User: My target is a DNA-binding PadR family transcriptional regulator from Actinomycetota: MRRQTYLILLALASGPLHGYGIVQRVGELSDGGVRIGAGTLYGALDRLAGDGLVEASGEEVVRGRNRRYYRLTGAGREAVAEETARLENLAAAARRLLGQARTEWGTA

My starting design is an 80-residue minibinder: SVNLTFDQRRQVDENLRNFQRAVRRLEDKLRRHPTPESGAKLAAARRTMEVLLADLAAAESFEELMAVIFNSDDSVEALL

Structure prediction before any mutation:
């Protein structure tokens, strides 16, 4: 899974967000390392909706403007969980190779 | 009126271009597949553009600029 795709899905894990809310959460989750442009975001949301991972979750009016909200589907939650496990396995392997494997409480 | 870094300026400019592309996509869709609502949707898109211009002029931070552009894009996406 691409890094920005994972971050978009992860941003929605705690509840529905509108487009800019997703961008802000992705920025927070990546410590400012990833900022998604509008075209990239809406292109990704289209693809994720086509794959059944994200869906529209309603609209509201905020300060006179319509906002469309997006949410994870059940399949979307499963995809996030699977990628998270893959990343955890990779991190564990990296620690082993660097000689720092699994010092859980600072004891080595 | 907002002081932006070079990178912030690039991000704002790219997102404005994406909004313009979204408006063009809406216009093209409604031209090819007109419905009784097409006139109202085009008028709504034009109002969104007018509000965006006013909001860009009033914005006081990079975050505010990004918010008003994305909110305008969300409004156009809702018409698609």
């Amino acid at each position: 899974m691409r890094r920005q795709t994972y971050l978009i899905l992860l941003a929605l894990a705690s509840g529905p967000l509108h487009g800019y809310g997703i961008v802000q959460r992705v920025g927070e989750l990546s410590d400012g390392g990833v900022r998604i442009g509008a075209g990239t975001l809406y292109g990704a949301l289209d693809r994720l909706a086509g794959d059944g991972l994200v869906e529209a979750s309603g609209e509201e009016v905020v300060r006179g403007r319509n906002r469309r909200y997006y949410r994870l589907t059940g399949a979307g939650r499963e995809a996030v969980a699977e990628e998270t496990a893959r990343l955890e396995n990779l991190a564990a392997a990296a620690r082993r190779l660097l000689g720092q494997a699994r010092t859980e409480w600072g004891t080595a | 009126s907002v002081n932006l870094t070079f990178d912030q300026r690039r991000q704002v400019d790219e997102n404005l271009r994406n909004f313009q592309r979204a408006v063009r996509r809406l216009e093209d869709k409604l031209r090819r597949h007109p419905t009784p609502e097409s006139g109202a949707k085009l008028a709504a898109a034009r109002r969104t553009m007018e509000v965006l211009l006013a909001d860009l002029a009033a914005a006081e931070s990079f975050e505010e600029l990004m918010a008003v552009i994305f909110n305008s894009d969300d409004s156009v996406e809702a018409l698609l």

Where do they meet?

Advisor: The binder's third helix lies against the target's Tyr20, Ala38 and Tyr42, beside an arginine-rich stretch running from Arg63 to Arg68. Its first helix reaches the target's Arg35, and its second reaches Arg65. All structures and binding outcomes here are computed, so they are plausible estimates rather than measurements.

User: Call the best design so far the template. In its third helix, Ser72 grazes the target's Arg65. Would mutating serine 72 to tryptophan strengthen the predicted grip?

Advisor: No, it weakens the predicted grip, so Ser72 stays. The variant cannot be placed reliably on the target, which leaves crowding near Arg65 as only a guess.

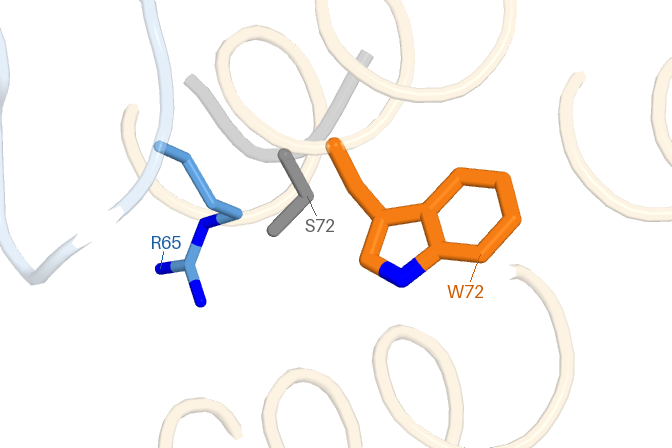
Serine 72 to tryptophan near the target's Arg65, with the old side chain gray, the new one orange and target residues blue. Here and below, any dashes link polar atoms that lie close in one sampled model; only those that persist from model to model count as bonds in the text.

User: Glu63, in the same helix, brushes the target's Tyr20. Glutamate 63 to aspartate: keep or toss?

Advisor: Keep; predicted binding improves greatly, making this the template. Asp63 rests against Tyr20 and hydrogen-bonds to it, probably because the shorter side chain puts its carboxylate at a better distance. Elsewhere, several hydrogen bonds rearrange, and the binder's Glu64 gains a salt bridge to the target's Arg63.

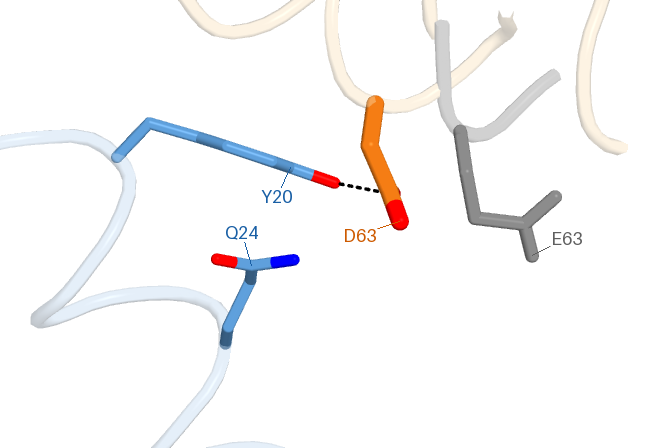
Glutamate 63 to aspartate, with the target's Tyr20 and Gln24.

User: Asp74, further along, touches the target's Tyr42, forms a salt bridge with Arg68 and hydrogen-bonds to Tyr70. Does aspartate 74 to alanine make a better or a worse binder?

Advisor: A worse binder, by prediction, so Asp74 stays. Alanine still touches Tyr42 but cannot make the salt bridge or hydrogen bond, which likely explains the loss.

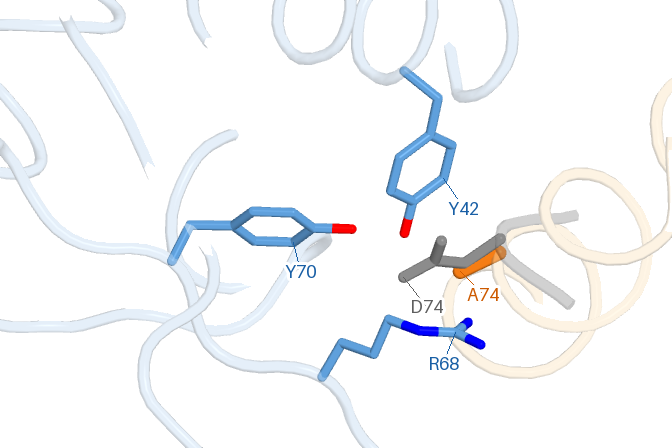
Aspartate 74 to alanine, with the target's Tyr42, Arg68 and Tyr70.

User: Its neighbor Asp73 lies against the target's Ala38 and Tyr42. Claim: the aspartate 73 to leucine variant and the template are predicted to bind about equally. True or false?

Advisor: False; the variant is predicted to bind worse and is dropped. Leu73 only skims those residues, suggesting that a larger, greasy side chain fits this spot poorly.

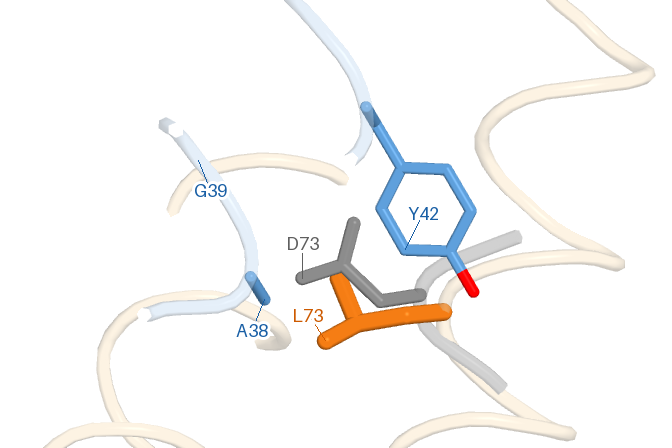
Aspartate 73 to leucine, with the target's Ala38, Gly39 and Tyr42.

User: Phe70, midway along the third helix, nestles among the target's Tyr20, Val23, Gly37, Ala38, Leu41 and Tyr42, and its backbone hydrogen-bonds to Tyr42. Is the phenylalanine 70 to leucine variant a stronger predicted binder than the template?

Advisor: No, it is predicted to be far weaker, so Phe70 stays. No dependable bound arrangement emerges. Leucine is hydrophobic too, but presumably cannot fill the pocket as the broad, flat ring does.

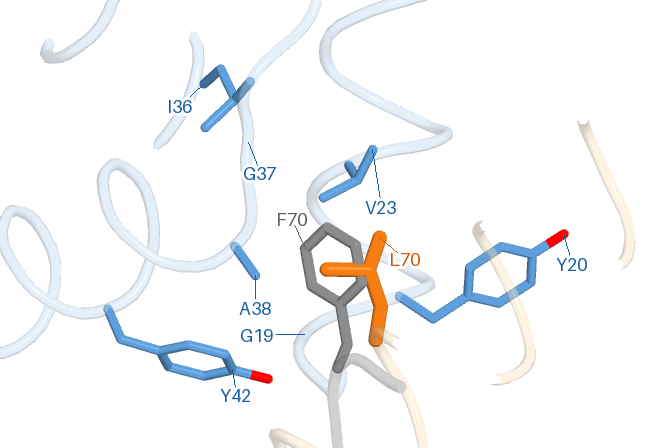
Phenylalanine 70 to leucine, with target residues including Tyr20, Val23, Ala38 and Tyr42.

User: In the first helix, Asn18 lightly touches the target's Ala38 and Gly39. Should I expect the target to be bound less tightly after asparagine 18 to tyrosine?

Advisor: Yes, less tightly in the prediction, so the template stands. Tyr18 settles against Ala38, Gly39 and Tyr42, and new polar contacts appear elsewhere. However, the binder's Asp63 loses the target's Tyr20, and Glu64 loses its bridge to Arg63. The ring may shift the binder at a net cost.

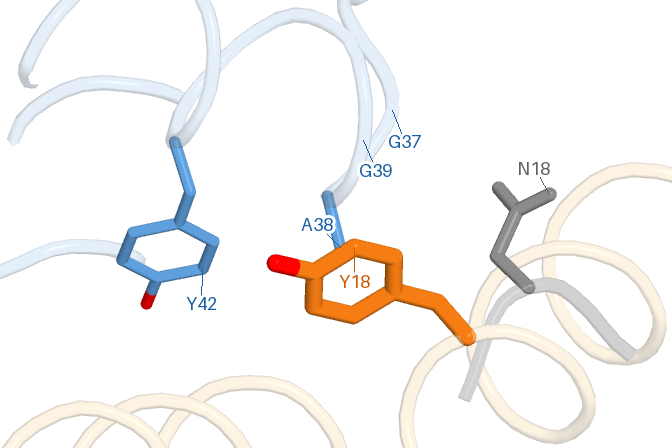
Asparagine 18 to tyrosine, with the target's Gly37, Ala38, Gly39 and Tyr42.

User: Glu77, near the end of the third helix, leans on the target's Tyr42. Would glutamate 77 to phenylalanine strengthen the modelled grip?

Advisor: Yes, it strengthens modelled binding and joins the template. Phe77 meets both Tyr42 and Gly39, and a ring plausibly suits this aromatic and backbone surface better than a charge does. The gain comes despite the binder's Asn15 losing its hydrogen bond to the target's Ala38, and Phe70 its packing against Tyr42.

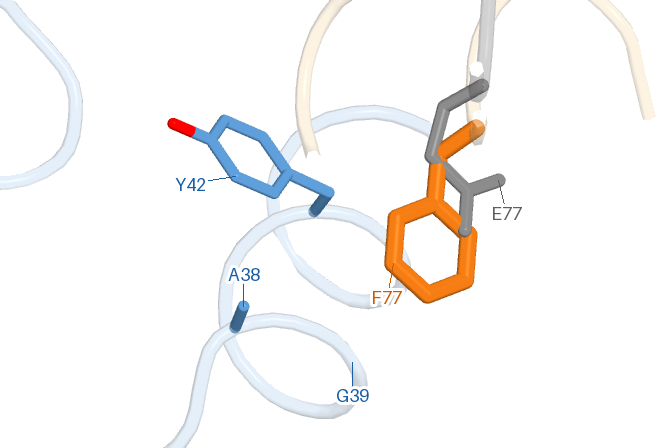
Glutamate 77 to phenylalanine, with the target's Ala38, Gly39 and Tyr42.

User: Ala67, in the third helix, sits against the target's Tyr20. Alanine 67 to tryptophan: keep or toss?

Advisor: Toss; predicted binding worsens sharply. The complex is too uncertain to read contacts from, but the helix probably runs too close to Tyr20 to accommodate a large ring comfortably.

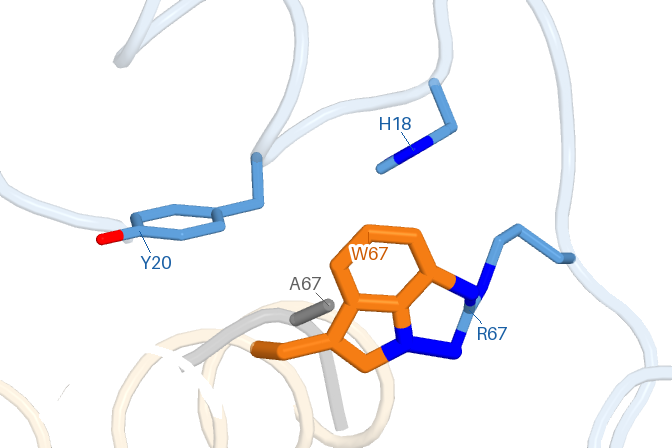
Alanine 67 to tryptophan, with the target's His18, Tyr20 and Arg67.

User: The adjacent Met66 also contacts the target's Tyr20. Does methionine 66 to tryptophan make this a better or a worse binder?

Advisor: A much worse binder, as computed, so Met66 stays. This variant has no trustworthy placement either. Flexible methionine may adapt to a space that rigid tryptophan cannot.

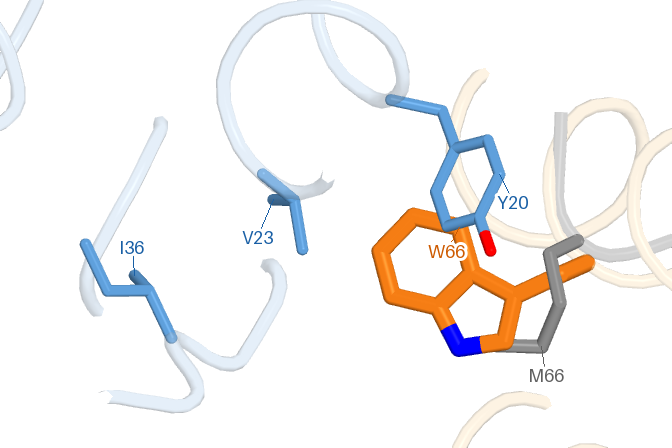
Methionine 66 to tryptophan, laid onto the template's pose, with the target's Tyr20, Val23 and Ile36.

User: Asn71, in the third helix, touches the target's Arg67 and hydrogen-bonds to the backbone of Asn66. Claim: asparagine 71 to aspartate leaves predicted binding about equal. True or false?

Advisor: False; the variant is predicted to bind better and becomes the template. Asp71 lies against the target's Arg65 and Arg67 and forms salt bridges with them, so adding negative charge at nearly the same size likely helps. In the binder's first helix, Asp7 gains a salt bridge to the target's Arg35, Gln11 settles against that arginine, and Asn15 regains its bond to the backbone of Ala38.

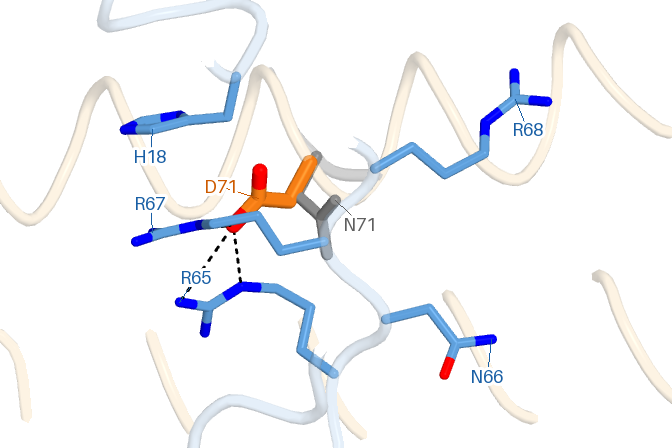
Asparagine 71 to aspartate, with the target's His18, Arg65, Asn66, Arg67 and Arg68.

User: Ala78, near the binder's C-terminus, just reaches the target's Arg68. Is the alanine 78 to isoleucine variant expected to bind more strongly than the template?

Advisor: No, it is expected to be about equivalent, and Ala78 stays. Isoleucine makes fuller contact with Arg68, but extra packing at this edge apparently adds little.

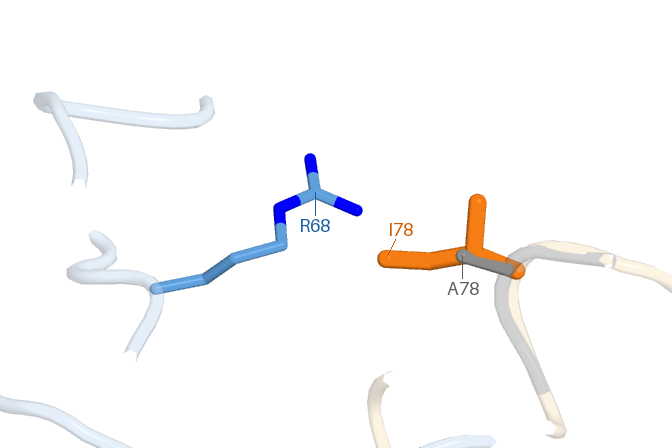
Alanine 78 to isoleucine, with the target's Arg68.

User: The binder's Asp71 pairs with the target's Arg65 and Arg67. Will the modelled hold be less tight after aspartate 71 to valine?

Advisor: Yes, the modelled hold is far less tight, so Asp71 stays. Valine still touches the arginines but forms no salt bridges. Other contacts shift too, yet the comparison with both asparagine and valine points to charge as aspartate's advantage.

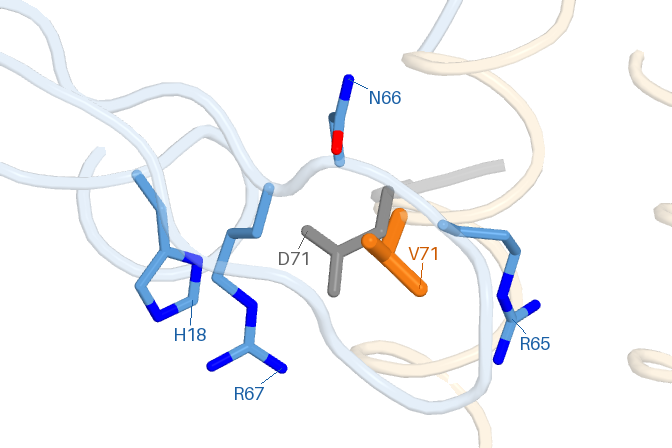
Aspartate 71 to valine, with the target's His18, Arg65, Asn66 and Arg67.

User: Gln11, in the first helix, rests on the target's Arg35. Would glutamine 11 to methionine strengthen the predicted grip?

Advisor: No, predicted binding stays roughly where it is, and the template keeps Gln11. Methionine also rests on Arg35, suggesting that a similarly long side chain serves with or without the amide.

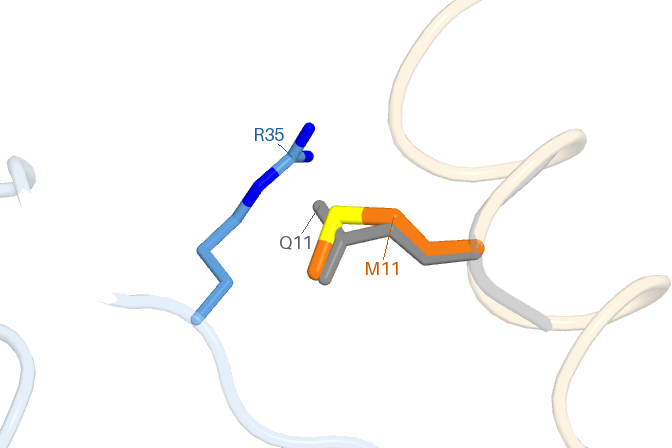
Glutamine 11 to methionine, with the target's Arg35.

User: Back to the binder's Ala67, against the target's Tyr20. Alanine 67 to tyrosine: keep or toss?

Advisor: Toss; computed binding worsens greatly. Tyr67 touches the target's His18 and Tyr20 and hydrogen-bonds to Gln24, so the contacts alone do not explain the drop. Taken with tryptophan, it suggests that bulk here disturbs the seating of the helix.

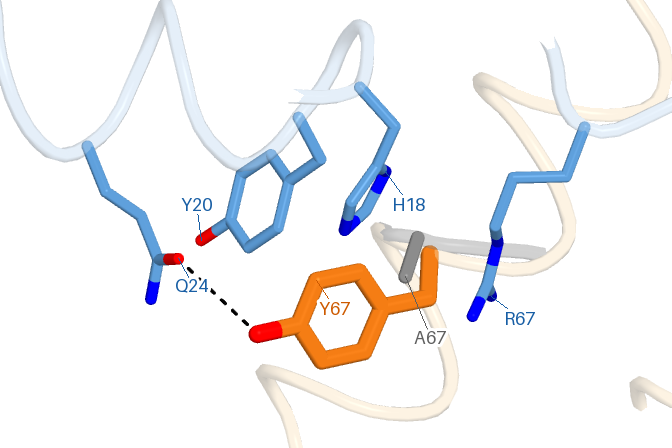
Alanine 67 to tyrosine, with the target's His18, Tyr20, Gln24 and Arg67.

User: The binder's Asp74 now lies against the target's Tyr42, Arg68 and Tyr70, with its salt bridge and hydrogen bond intact. Does aspartate 74 to tryptophan give a better or a worse binder?

Advisor: A far worse binder in the prediction, so Asp74 remains. Trp74 lies against Ala38, Gly39 and Tyr42, leaving Arg68 and Tyr70 behind. Among other shifts, the binder's Ala67 and Phe70 lose their packing against Tyr20 and Tyr42, respectively. As with alanine, the missing carboxylate probably matters, and bulk may compound the loss.

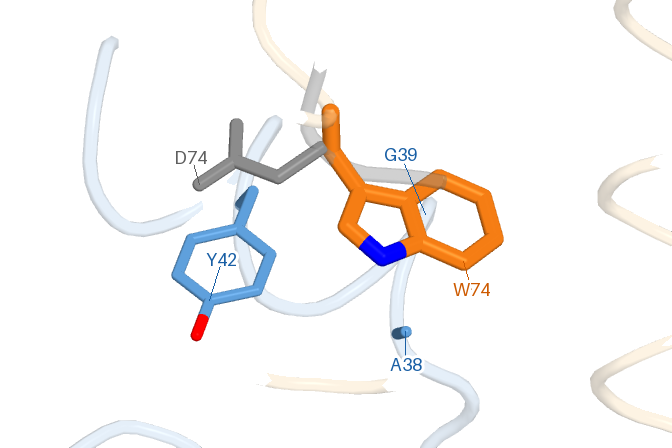
Aspartate 74 to tryptophan, with the old binder laid onto the new pose beside the target's Ala38, Gly39 and Tyr42.

User: The binder's Asp73 still contacts the target's Ala38 and Tyr42. Claim: the aspartate 73 to threonine variant and the template are predicted to bind about equally. True or false?

Advisor: False; the variant is predicted to bind better and becomes the template. Thr73 touches the same residues, while the binder's Phe77 moves from the target's Gly43 and Asp46 onto Gly39. The contacts give no clear cause. Since leucine fares worse than aspartate, removing the charge seems insufficient, and threonine's compact, polar side chain may simply fit better.

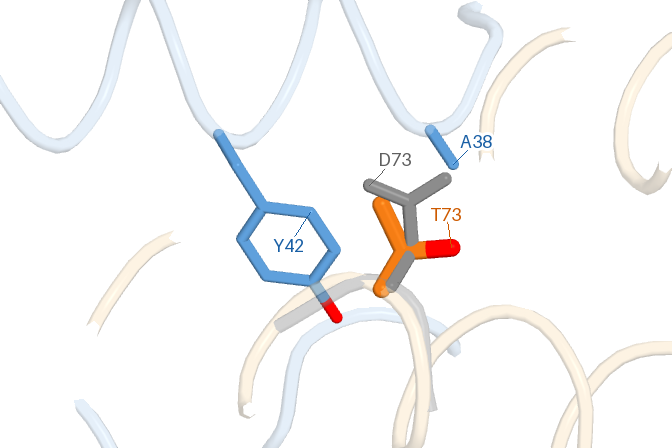
Aspartate 73 to threonine, with the target's Ala38 and Tyr42.

User: Which design comes out best overall?

Advisor: The one combining glutamate 63 to aspartate, asparagine 71 to aspartate, aspartate 73 to threonine and glutamate 77 to phenylalanine: SVNLTFDQRRQVDENLRNFQRAVRRLEDKLRRHPTPESGAKLAAARRTMEVLLADLAAAESFDELMAVIFDSTDSVFALL

It is predicted to bind far better than the starting design, with a confidently modelled interface.

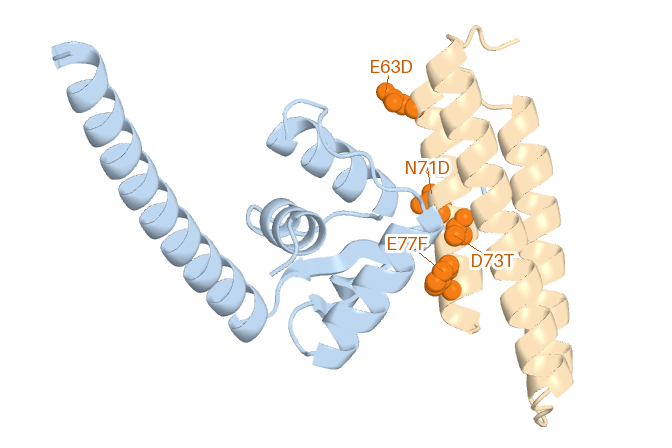
The final complex, with the target pale blue, the binder pale orange and side chains that differ from the start as orange spheres.

User: What does this target want from a binder?

Advisor: The predictions favor an interface carried by the third helix. Its Phe70 fills the pocket between the target's Tyr20 and Tyr42, while a compact Thr73 and an aromatic Phe77 cover the surface around Tyr42. Against Tyr20, they favor a short hydrogen-bonding Asp63, a flexible Met66 and a small Ala67.

They also favor acidic side chains facing the target's arginines, especially Asp71 for Arg65 and Arg67, and Asp74 for Arg68 and nearby Tyr70. Binder positions 11 and 78 appear more tolerant.

The changes to avoid, by these predictions, are removing the carboxylate at binder position 71 or 74, putting leucine at 70 or 73, and introducing large rings at 18, 66, 67 or 72. Added contacts seem to help only when the helix stays well seated.